Side-chain swaps in an antibody Fv against a putative GTP cyclohydrolase 1 type 2

The starting design was a 223-residue antibody Fv, modelled with loops from both chains resting against a putative GTP cyclohydrolase 1 type 2 from Eubacteriales. All structures and outcomes here are computed predictions, with no experiment behind them.

Target sequence: MDLSNITQVKLEIYTPAEYIVVLRDSLTALGACKIGSYDHVISWQETKGCWRPLEDSNPFQGEKGSICTGEEVKLEVRCPVGLVSEAQKVIREIHPYEEPVINIIPLINDWFE

Starting design: VH: QVQLQESGPGLVKPSETLSLTCTVSGFSMKKYQLHWVRQAPGKGLEWLGVIYNLKYAQYNTPFTSRLTISVDTSKNQFSLKLSSVTAADTAVYYCARSGFGVFDHWGQGTLVTVSS VL: EIVLTQSPDFQSVTPKEKVTITCRASQSVSSNLHWYQQKPDQSPKLLIKHASTLESGIPSRFSGSGSGTDFTLTINSLEAEDAATYYCQQLYISQLTFGQGTKLEIK

Modelled complex:
């Protein structure tokens, strides 16, 4: 797979729901969340998760050494490849978690145009 | 102990800029969202805006062109500036913090009157 | 914008009665609905967070329920000190909004 021909990625961001709007607006201001003539384009779904904070963490939620559970949303955003580094910085600055889950998934849509 | 305290002029002339400061203590401004909310006399609560992580501001749509929220970490303060005020901006102004979208601490409020 | 509509706007109530206040959202807010009490000349005070979780230090006569668009604040056995204005508030997928308020007075 030749990733040099990728122009867009999907970002998957796991976040408390209260952060959806600020993430949408800040990423849109950066130039992400755009599909054709539409901006502020996001999708999300409610999800459940678990994690165990390790000894050297500073958890926003939960106790070190115990498996915690919580409810979040999976926020999905389309992002130009050239903006991904800056997008991750914006997300990490807004996100309440020390180590937010951010998945970067290459899109091959342009290969079938 | 978590505290927020508004300060600023109680009287502002029409067309001028309303400027208020909130001094905080007992918590890190970086860890919480910092808001301004107002209440016109005899009316309900109106959210004005918020700043996330000392940097990412959002403003209620009617105020987008007139409102700025800023932070001075060296003074443990965040501030509101509302330009081009009219009598309709007369209100009690509150600063407040939130976590997970919930206001758990408020300042005591300060009345600002817009009058010529 | 998500509009929160409270009902009633005003209610005159008798001590020890059960009081119910509703908040209806124009779109689903899931469980992201919170309740505040405001007494005259005071700042608002958090009562209930995330629809049904009682804030620490709040008397157990207060309870909240609902999800989606329809939410209820209940005061079981009203006390005189509960005379106040009550607000619902949301922050979910739209800008933060408050309900218009519900004023309770003691008969």
């Amino acid at each position: 797979m030749d990733l040099s021909n990728i122009t867009q990625v999907k970002l998957e961001i796991y976040t408390p729901a209260e952060y959806i709007v600020v993430l949408r607006d800040s990423l849109t201001a950066l130039g992400a969340c755009k599909i054709g003539s539409y901006d502020h384009v996001i999708s999300w779904q409610e999800t459940k998760g678990c994690w165990r904070p390790l000894e050297d963490s500073n958890p926003f939620q939960g106790e070190k050494g115990s498996i915690c559970t919580g409810e979040e949303v999976k926020l999905e955003v389309r992002c130009p490849v050239g903006l991904v580094s800056e997008a991750q910085k914006v997300i990490r600055e807004i996100h309440p978690y020390e180590e937010p889950v951010i998945n970067i998934i290459p899109l091959i849509n342009d290969w079938f145009e | 102990q978590v505290q927020l305290q508004e300060s600023g002029p109680g009287l502002v002339k029409p067309s001028e800029t309303l400027s208020l400061t909130c001094t905080v203590s007992g918590f890190s401004m970086k860890k919480y969202q910092l808001h301004w909310v107002r209440q016109a006399p005899g009316k309900g609560l109106e959210w004005l805006g918020v700043i996330y992580n000392l940097k990412y501001a959002q403003y209620n749509t009617p105020f987008t062109s007139r409102l700025t929220i800023s932070v001075d970490t060296s003074k443990n303060q965040f501030s509101l500036k509302l330009s081009s005020v009219t009598a309709a901006d007369t209100a009690v102004y509150y600063c407040a913090r939130s976590g997970f979208g919930v206001f758990d601490h408020w300042g005591q409020g300060t009345l600002v009157t817009v009058s010529s | 914008e998500i509009v929160l509509t409270q009902s009633p706007d005003f209610q005159s109530v008798t001590p020890k009665e059960k009081v119910t206040i509703t908040c209806r959202a124009s779109q689903s807010v899931s469980s992201n609905l919170h309740w505040y009490q405001q007494k005259p000349d005071q700042s608002p005070k958090l009562l209930i967070k995330h629809a049904s979780t009682l804030e620490s230090g709040i008397p157990s006569r207060f309870s909240g329920s609902g999800s989606g668009t329809d939410f209820t604040l209940t005061i079981n056995s009203l006390e005189a000190e509960d005379a106040a204005t009550y607000y619902c508030q949301q922050l979910y997928i739209s800008q933060l909004t408050f309900g218009q308020g519900t004023k309770l007075e003691i008969k």

H: and L: mark the antibody's heavy and light chains, and unprefixed residues belong to the target. Numbering is sequential along each chain.

The Fv sat over the target's helical stretch from Ala17 to Asp25. H:Gln33 and H:Tyr52 met Tyr19, while L:His50 and L:Leu91 met Glu18. CDR-H2 also reached Val90, Glu93 and Ile94, H:Phe100 lay against Pro16 and Phe60, and the light chain covered the strand residues Trp44 and Glu46. Each mutant was compared with the best design so far, called the baseline.

H:Gly101Asn, applied to the starting design, yielded a looser predicted binder. This CDR-H3 glycine had only grazed Glu18. Asparagine made fuller contact there, but H:Gln33 lost its packing against Tyr19 and H:Phe100 came away from Pro16. The added bulk may have displaced its neighbours, and the glycine was kept.

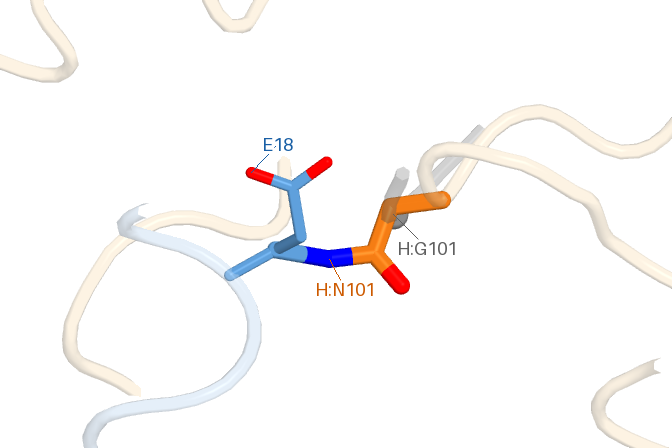
H:Gly101Asn beside Glu18, with the old residue in gray, the new one in orange and the target's residues in blue. Only one of the repeated predictions is pictured each time, with dashes for its possible hydrogen bonds; only those that persist from model to model count as bonds in the text.

The H:Gln33Pro swap helped predicted binding. In CDR-H1, glutamine had both leaned on Tyr19 and hydrogen-bonded to it. Proline kept the packing without the bond, and H:Ser98 gained a hydrogen bond to Glu18. A compact, rigid ring may suit the aromatic surface of Tyr19 better than a flexible amide. This mutant became the baseline.

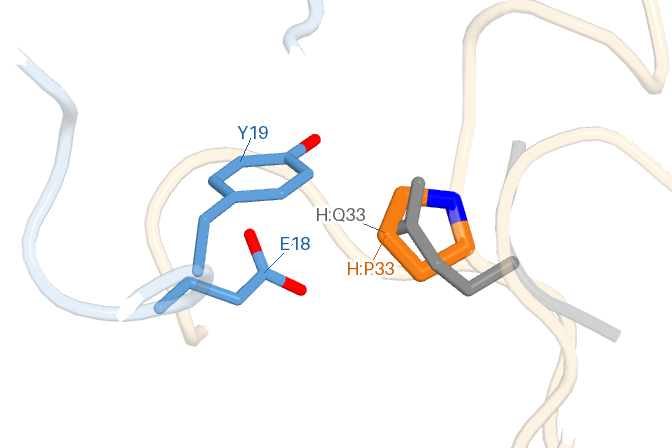
H:Gln33Pro with the target's Glu18 and Tyr19.

With L:Ile93Leu, the modelled hold on the target loosened. Both side chains rested against Trp44 from CDR-L3, so the contacts do not explain the difference. The isomers branch at different carbons, which could alter the fit or the loop's preferred shape. Isoleucine stayed.

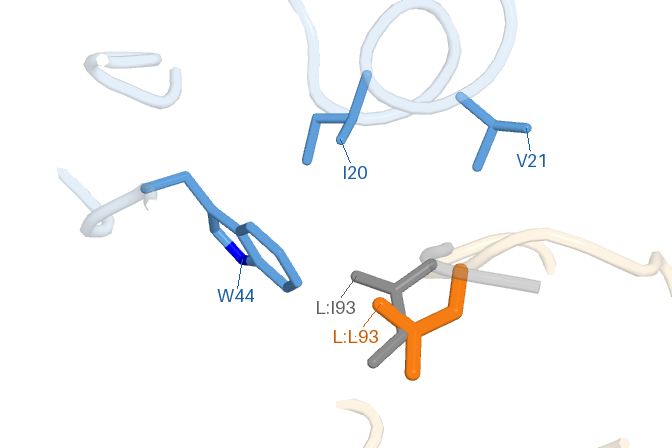
L:Ile93Leu near Ile20, Val21 and Trp44.

In the calculations, L:Tyr92Leu appeared to compromise binding. This CDR-L3 tyrosine had lain against Ala17 and hydrogen-bonded to Trp44 and Glu46, whereas leucine merely brushed Ala17 and Ile20. Being shorter and lacking a hydroxyl, leucine probably could not link the helix and strand as tyrosine did. The swap was dropped.

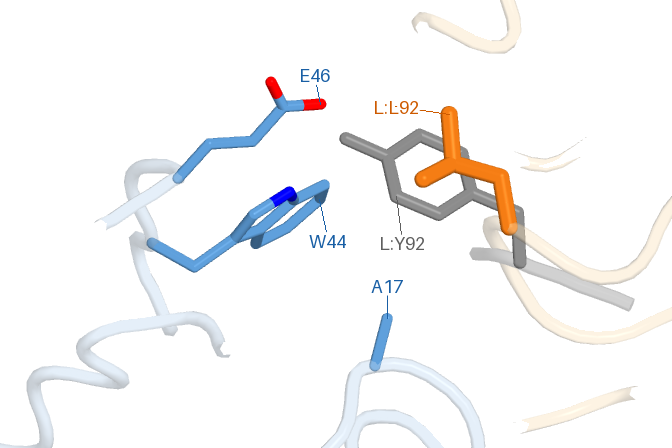
L:Tyr92Leu with Ala17, Trp44 and Glu46.

L:Ile93Pro was expected to come out about level with the baseline if tested. Proline kept the Trp44 contact and added Ile20. Elsewhere, H:Tyr52 settled against Glu18, H:Tyr56 against Val22 and L:Ser94 against Val21. The broader contact brought no clear advantage, a reminder that touching more of the target need not improve a design. The baseline kept isoleucine.

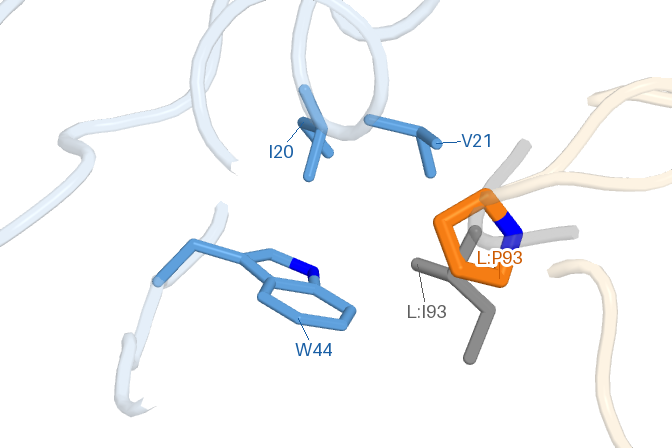
L:Ile93Pro near Ile20, Val21 and Trp44.

The model's output for H:Asn53Gly was improved binding. The CDR-H2 asparagine had pressed against Glu93 and hydrogen-bonded to its backbone. Glycine hardly reached that residue, although H:Pro33 gained contact with Glu18. The local contacts do not explain the gain, but glycine's backbone freedom may have let the loop sit more comfortably. The swap joined H:Gln33Pro in the baseline.

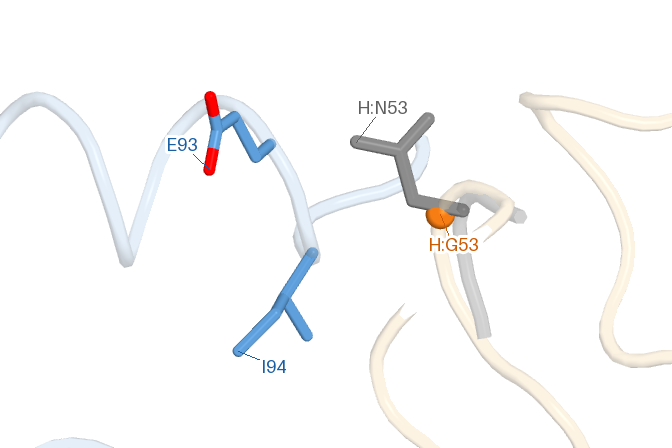
H:Asn53Gly beside Glu93 and Ile94.

H:Tyr32His, H:Gly99Pro and L:Ser30Asp, applied together, yielded a looser predicted binder. Histidine preserved CDR-H1's contact with Phe60, and proline in CDR-H3 only skimmed Glu18 and Phe60. In CDR-L1, aspartate replaced a hydrogen bond to Glu46 with a negative charge close to that glutamate.

H:Lys31 picked up contacts with Pro96 and the His95 backbone, but H:Pro33 left Glu18, and the hydrogen bonds from H:Ser98 to Glu18 and from L:Tyr92 to Trp44 disappeared. Charge repulsion is a plausible cause, though no swap was isolated. None was kept.

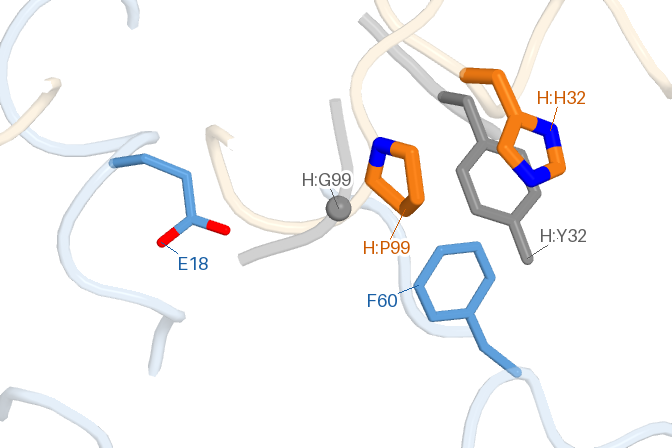
H:Tyr32His and H:Gly99Pro with Glu18 and Phe60.

The L:Leu91Met swap was neutral for predicted binding. Methionine lay against Glu18 as the CDR-L3 leucine had, suggesting that either uncharged, medium-sized side chain could fill this space. Leucine remained in the baseline.

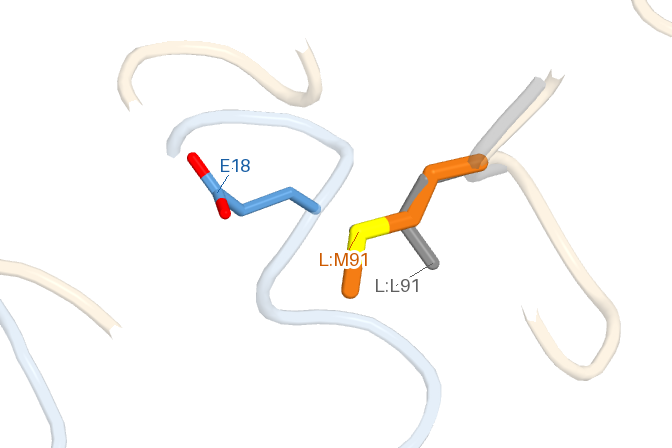
L:Leu91Met beside Glu18.

With H:Lys55Ala, H:Phe100Asn and L:Ser94Phe, the computed hold was essentially unchanged. Alanine gave up CDR-H2's salt bridge to Glu93. Asparagine kept a backbone hydrogen bond to Glu18 but lost the ring's contacts with Pro16, Phe60 and Gln61. In CDR-L3, phenylalanine only grazed Val21, as serine had.

Meanwhile H:Lys30 gained a hydrogen bond to the His95 backbone, and L:Tyr92 slipped off Ala17. The contacts do not show why these losses were tolerated, and opposing effects could have cancelled. The baseline stood.

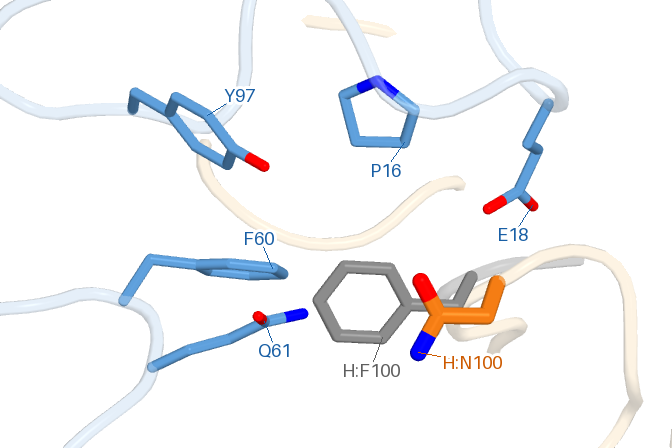
H:Phe100Asn among Pro16, Glu18, Phe60, Gln61 and Tyr97.

As modelled, H:Met29Ile, H:Lys30Pro and H:Gly101Ser together appeared neutral. Neither residue at H:29 in CDR-H1 made lasting contact with the target. Proline removed the lysine's hydrogen bond to the Arg92 backbone, and the salt bridge from H:Lys55 to Glu93 also went. Serine preserved glycine's backbone hydrogen bond to Glu18, so H:101 may have room for a side chain smaller than asparagine. These swaps were not carried forward.

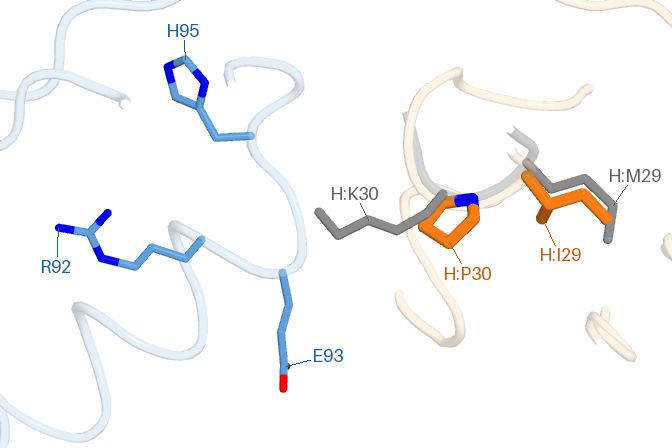
H:Lys30Pro and H:Met29Ile with Arg92, Glu93 and His95.

A mutant combining H:Ala57Pro, L:Ser94Leu and L:Gln95Pro was predicted to come out ahead of the baseline. Leucine settled onto Val21, which serine had scarcely reached, pairing nonpolar side chains. Neither proline made steady target contact, nor had the residues they replaced. H:Tyr52 gained packing with Glu18 as H:Pro33 lost it, and L:Ile93 reached Ile20.

Covering Val21 may have helped, as may stiffening CDR-H2 and CDR-L3 with prolines, but the contributions cannot be separated. All three swaps entered the baseline.

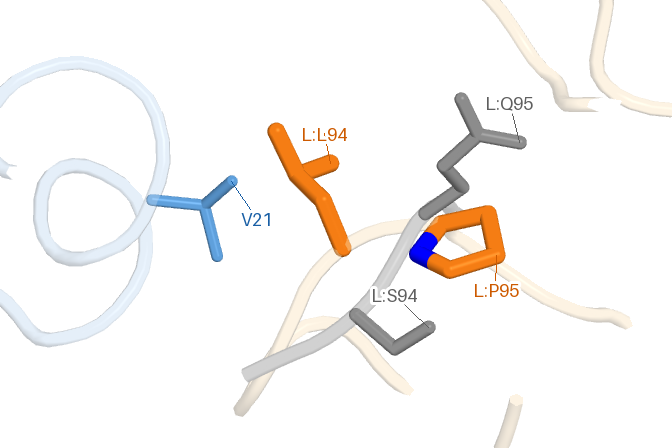
L:Ser94Leu and L:Gln95Pro near Val21.

L:Leu94Trp, applied to this new baseline, yielded a far looser predicted binder. Tryptophan still met Val21, but L:Ile93 lost Ile20 and Trp44, and L:Tyr92 lost its hydrogen bond to Trp44. The large indole probably pushed the neighbouring part of CDR-L3 out of place. Leucine was retained.

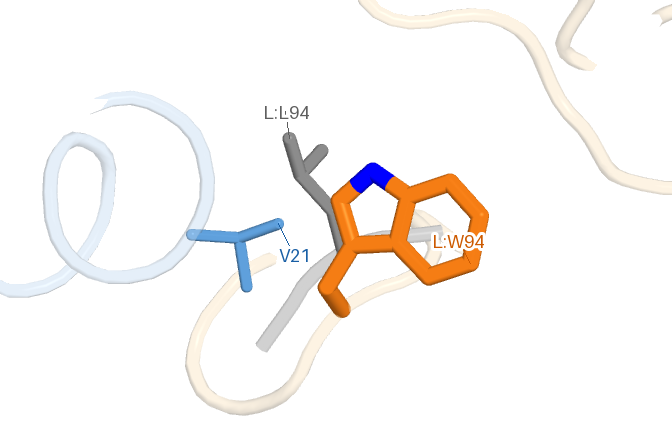
L:Leu94Trp beside Val21.

The H:Gly99Ala swap made little difference to computed binding. Both residues sat in CDR-H3 at the very edge of contact with Glu18. There seemed to be room for a methyl group but little for it to do, and the baseline kept glycine.

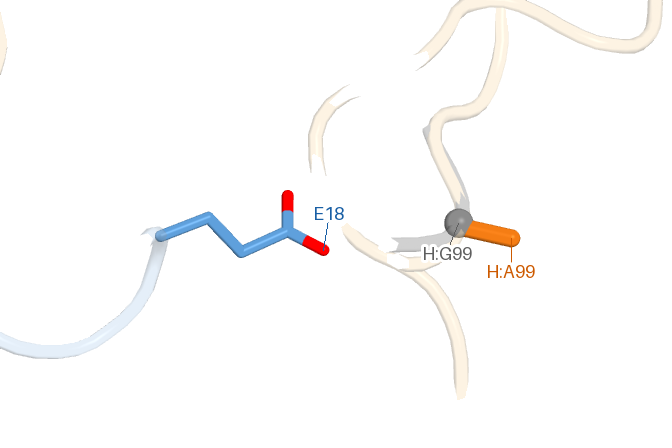
H:Gly99Ala beside Glu18.

With H:Gly53Ser, H:Tyr56Phe and L:Leu91Tyr, the predicted hold loosened. Serine added hydrogen bonds to the backbone of Glu93 and Ile94. Phenylalanine stayed against those residues but lost the tyrosine's hydrogen bond to Glu93 and its contacts with Ser26 and Val90. The new light-chain tyrosine met Glu18 as leucine had.

Elsewhere, H:Lys55 gained packing with Glu93 and L:Ile93 with Val21, while H:Pro33 left Tyr19. The missing hydroxyl, the loss of glycine's flexibility or the bulk at L:91 could each have contributed. The set was dropped.

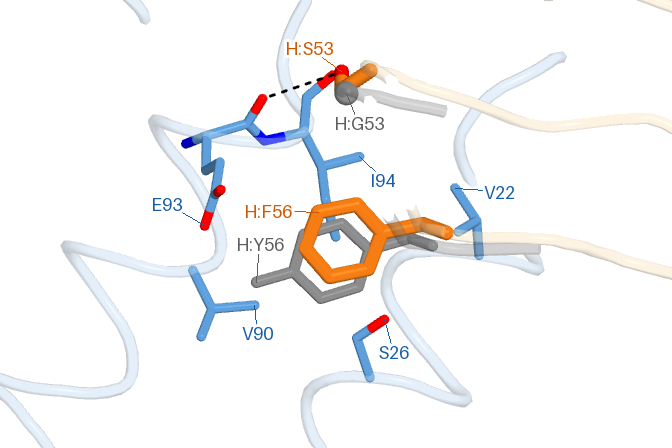
H:Tyr56Phe and H:Gly53Ser with Val22, Ser26, Val90, Glu93 and Ile94.

For L:Leu91Lys, the model returned impaired binding. Lysine kept leucine's contact with Glu18 and added a salt bridge to it. However, the backbone hydrogen bonds from H:Phe100 and H:Gly101 to Glu18 vanished, and H:Phe100 left Pro16. The lysine may have competed for a glutamate that CDR-H3 already held well, and burying a charge carries its own cost. Leucine stayed.

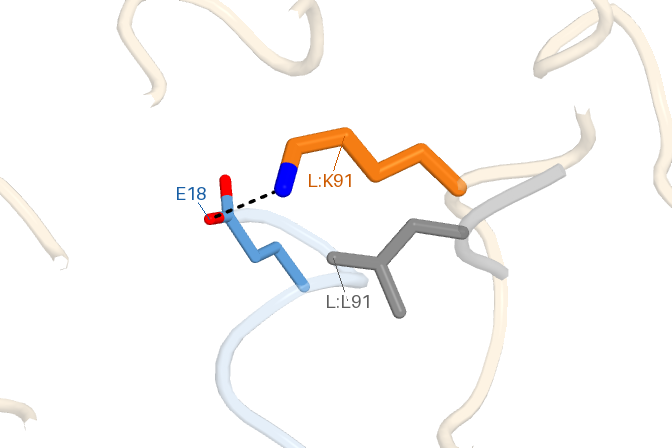
L:Leu91Lys beside Glu18.

In the prediction, L:Leu94Asp appeared to weaken binding. Aspartate remained against Val21, but L:Ile93 lost Ile20. A carboxylate is probably a poor partner for valine, which offers nothing to replace the water that a charged group sheds. The swap was not kept.

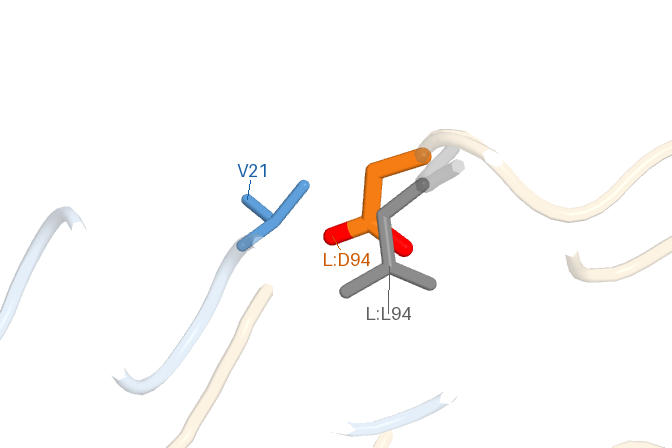
L:Leu94Asp beside Val21.

The best design overall therefore carried H:Gln33Pro, H:Asn53Gly, H:Ala57Pro, L:Ser94Leu and L:Gln95Pro. It ranked far above the starting design, and its interface was predicted with confidence.

Final design: VH: QVQLQESGPGLVKPSETLSLTCTVSGFSMKKYPLHWVRQAPGKGLEWLGVIYGLKYPQYNTPFTSRLTISVDTSKNQFSLKLSSVTAADTAVYYCARSGFGVFDHWGQGTLVTVSS VL: EIVLTQSPDFQSVTPKEKVTITCRASQSVSSNLHWYQQKPDQSPKLLIKHASTLESGIPSRFSGSGSGTDFTLTINSLEAEDAATYYCQQLYILPLTFGQGTKLEIK

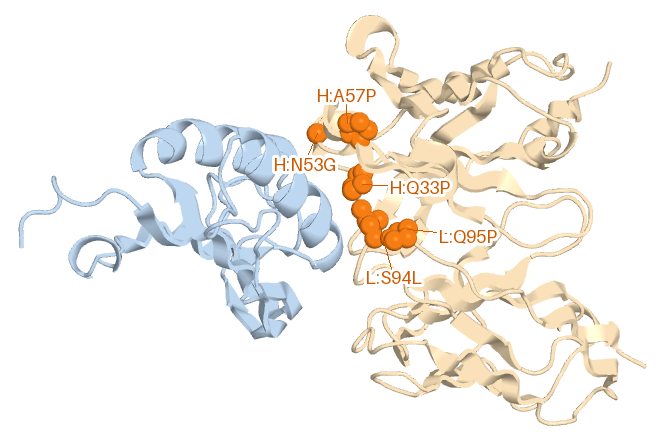
The final complex, with the target in pale blue, the binder in pale orange and side chains that differ from the start as orange spheres.

Taken together, the predictions favored surrounding Glu18 with uncharged partners: hydrogen bonds from H:Ser98 and the backbone of H:Phe100 and H:Gly101, with leucine or methionine alongside at L:91. Along the same helix they favored proline at H:33 against Tyr19 and leucine at L:94 against Val21. H:Tyr52 against Tyr19 and Val22, and H:Gln58 bonded to Asp25, completed this patch, though neither was varied.

On the strand side, the preferred arrangement had tyrosine at L:92 bonding to Trp44 and Glu46, isoleucine or proline at L:93, and serine at L:30. Around Glu93 it had glycine at H:53 and tyrosine at H:56, although that tyrosine was only changed in combination. The H:Lys55 salt bridge and the H:Phe100 ring looked less essential, again judging from combined swaps.

The predictions argued against asparagine at H:101, lysine at L:91, leucine at L:92 or L:93, and aspartate or especially tryptophan at L:94, with weaker evidence against an acid facing Glu46. Above all, they favored side chains that fitted their own patch while leaving the hydrogen bonds to Glu18 and the light chain's contacts with Trp44 intact.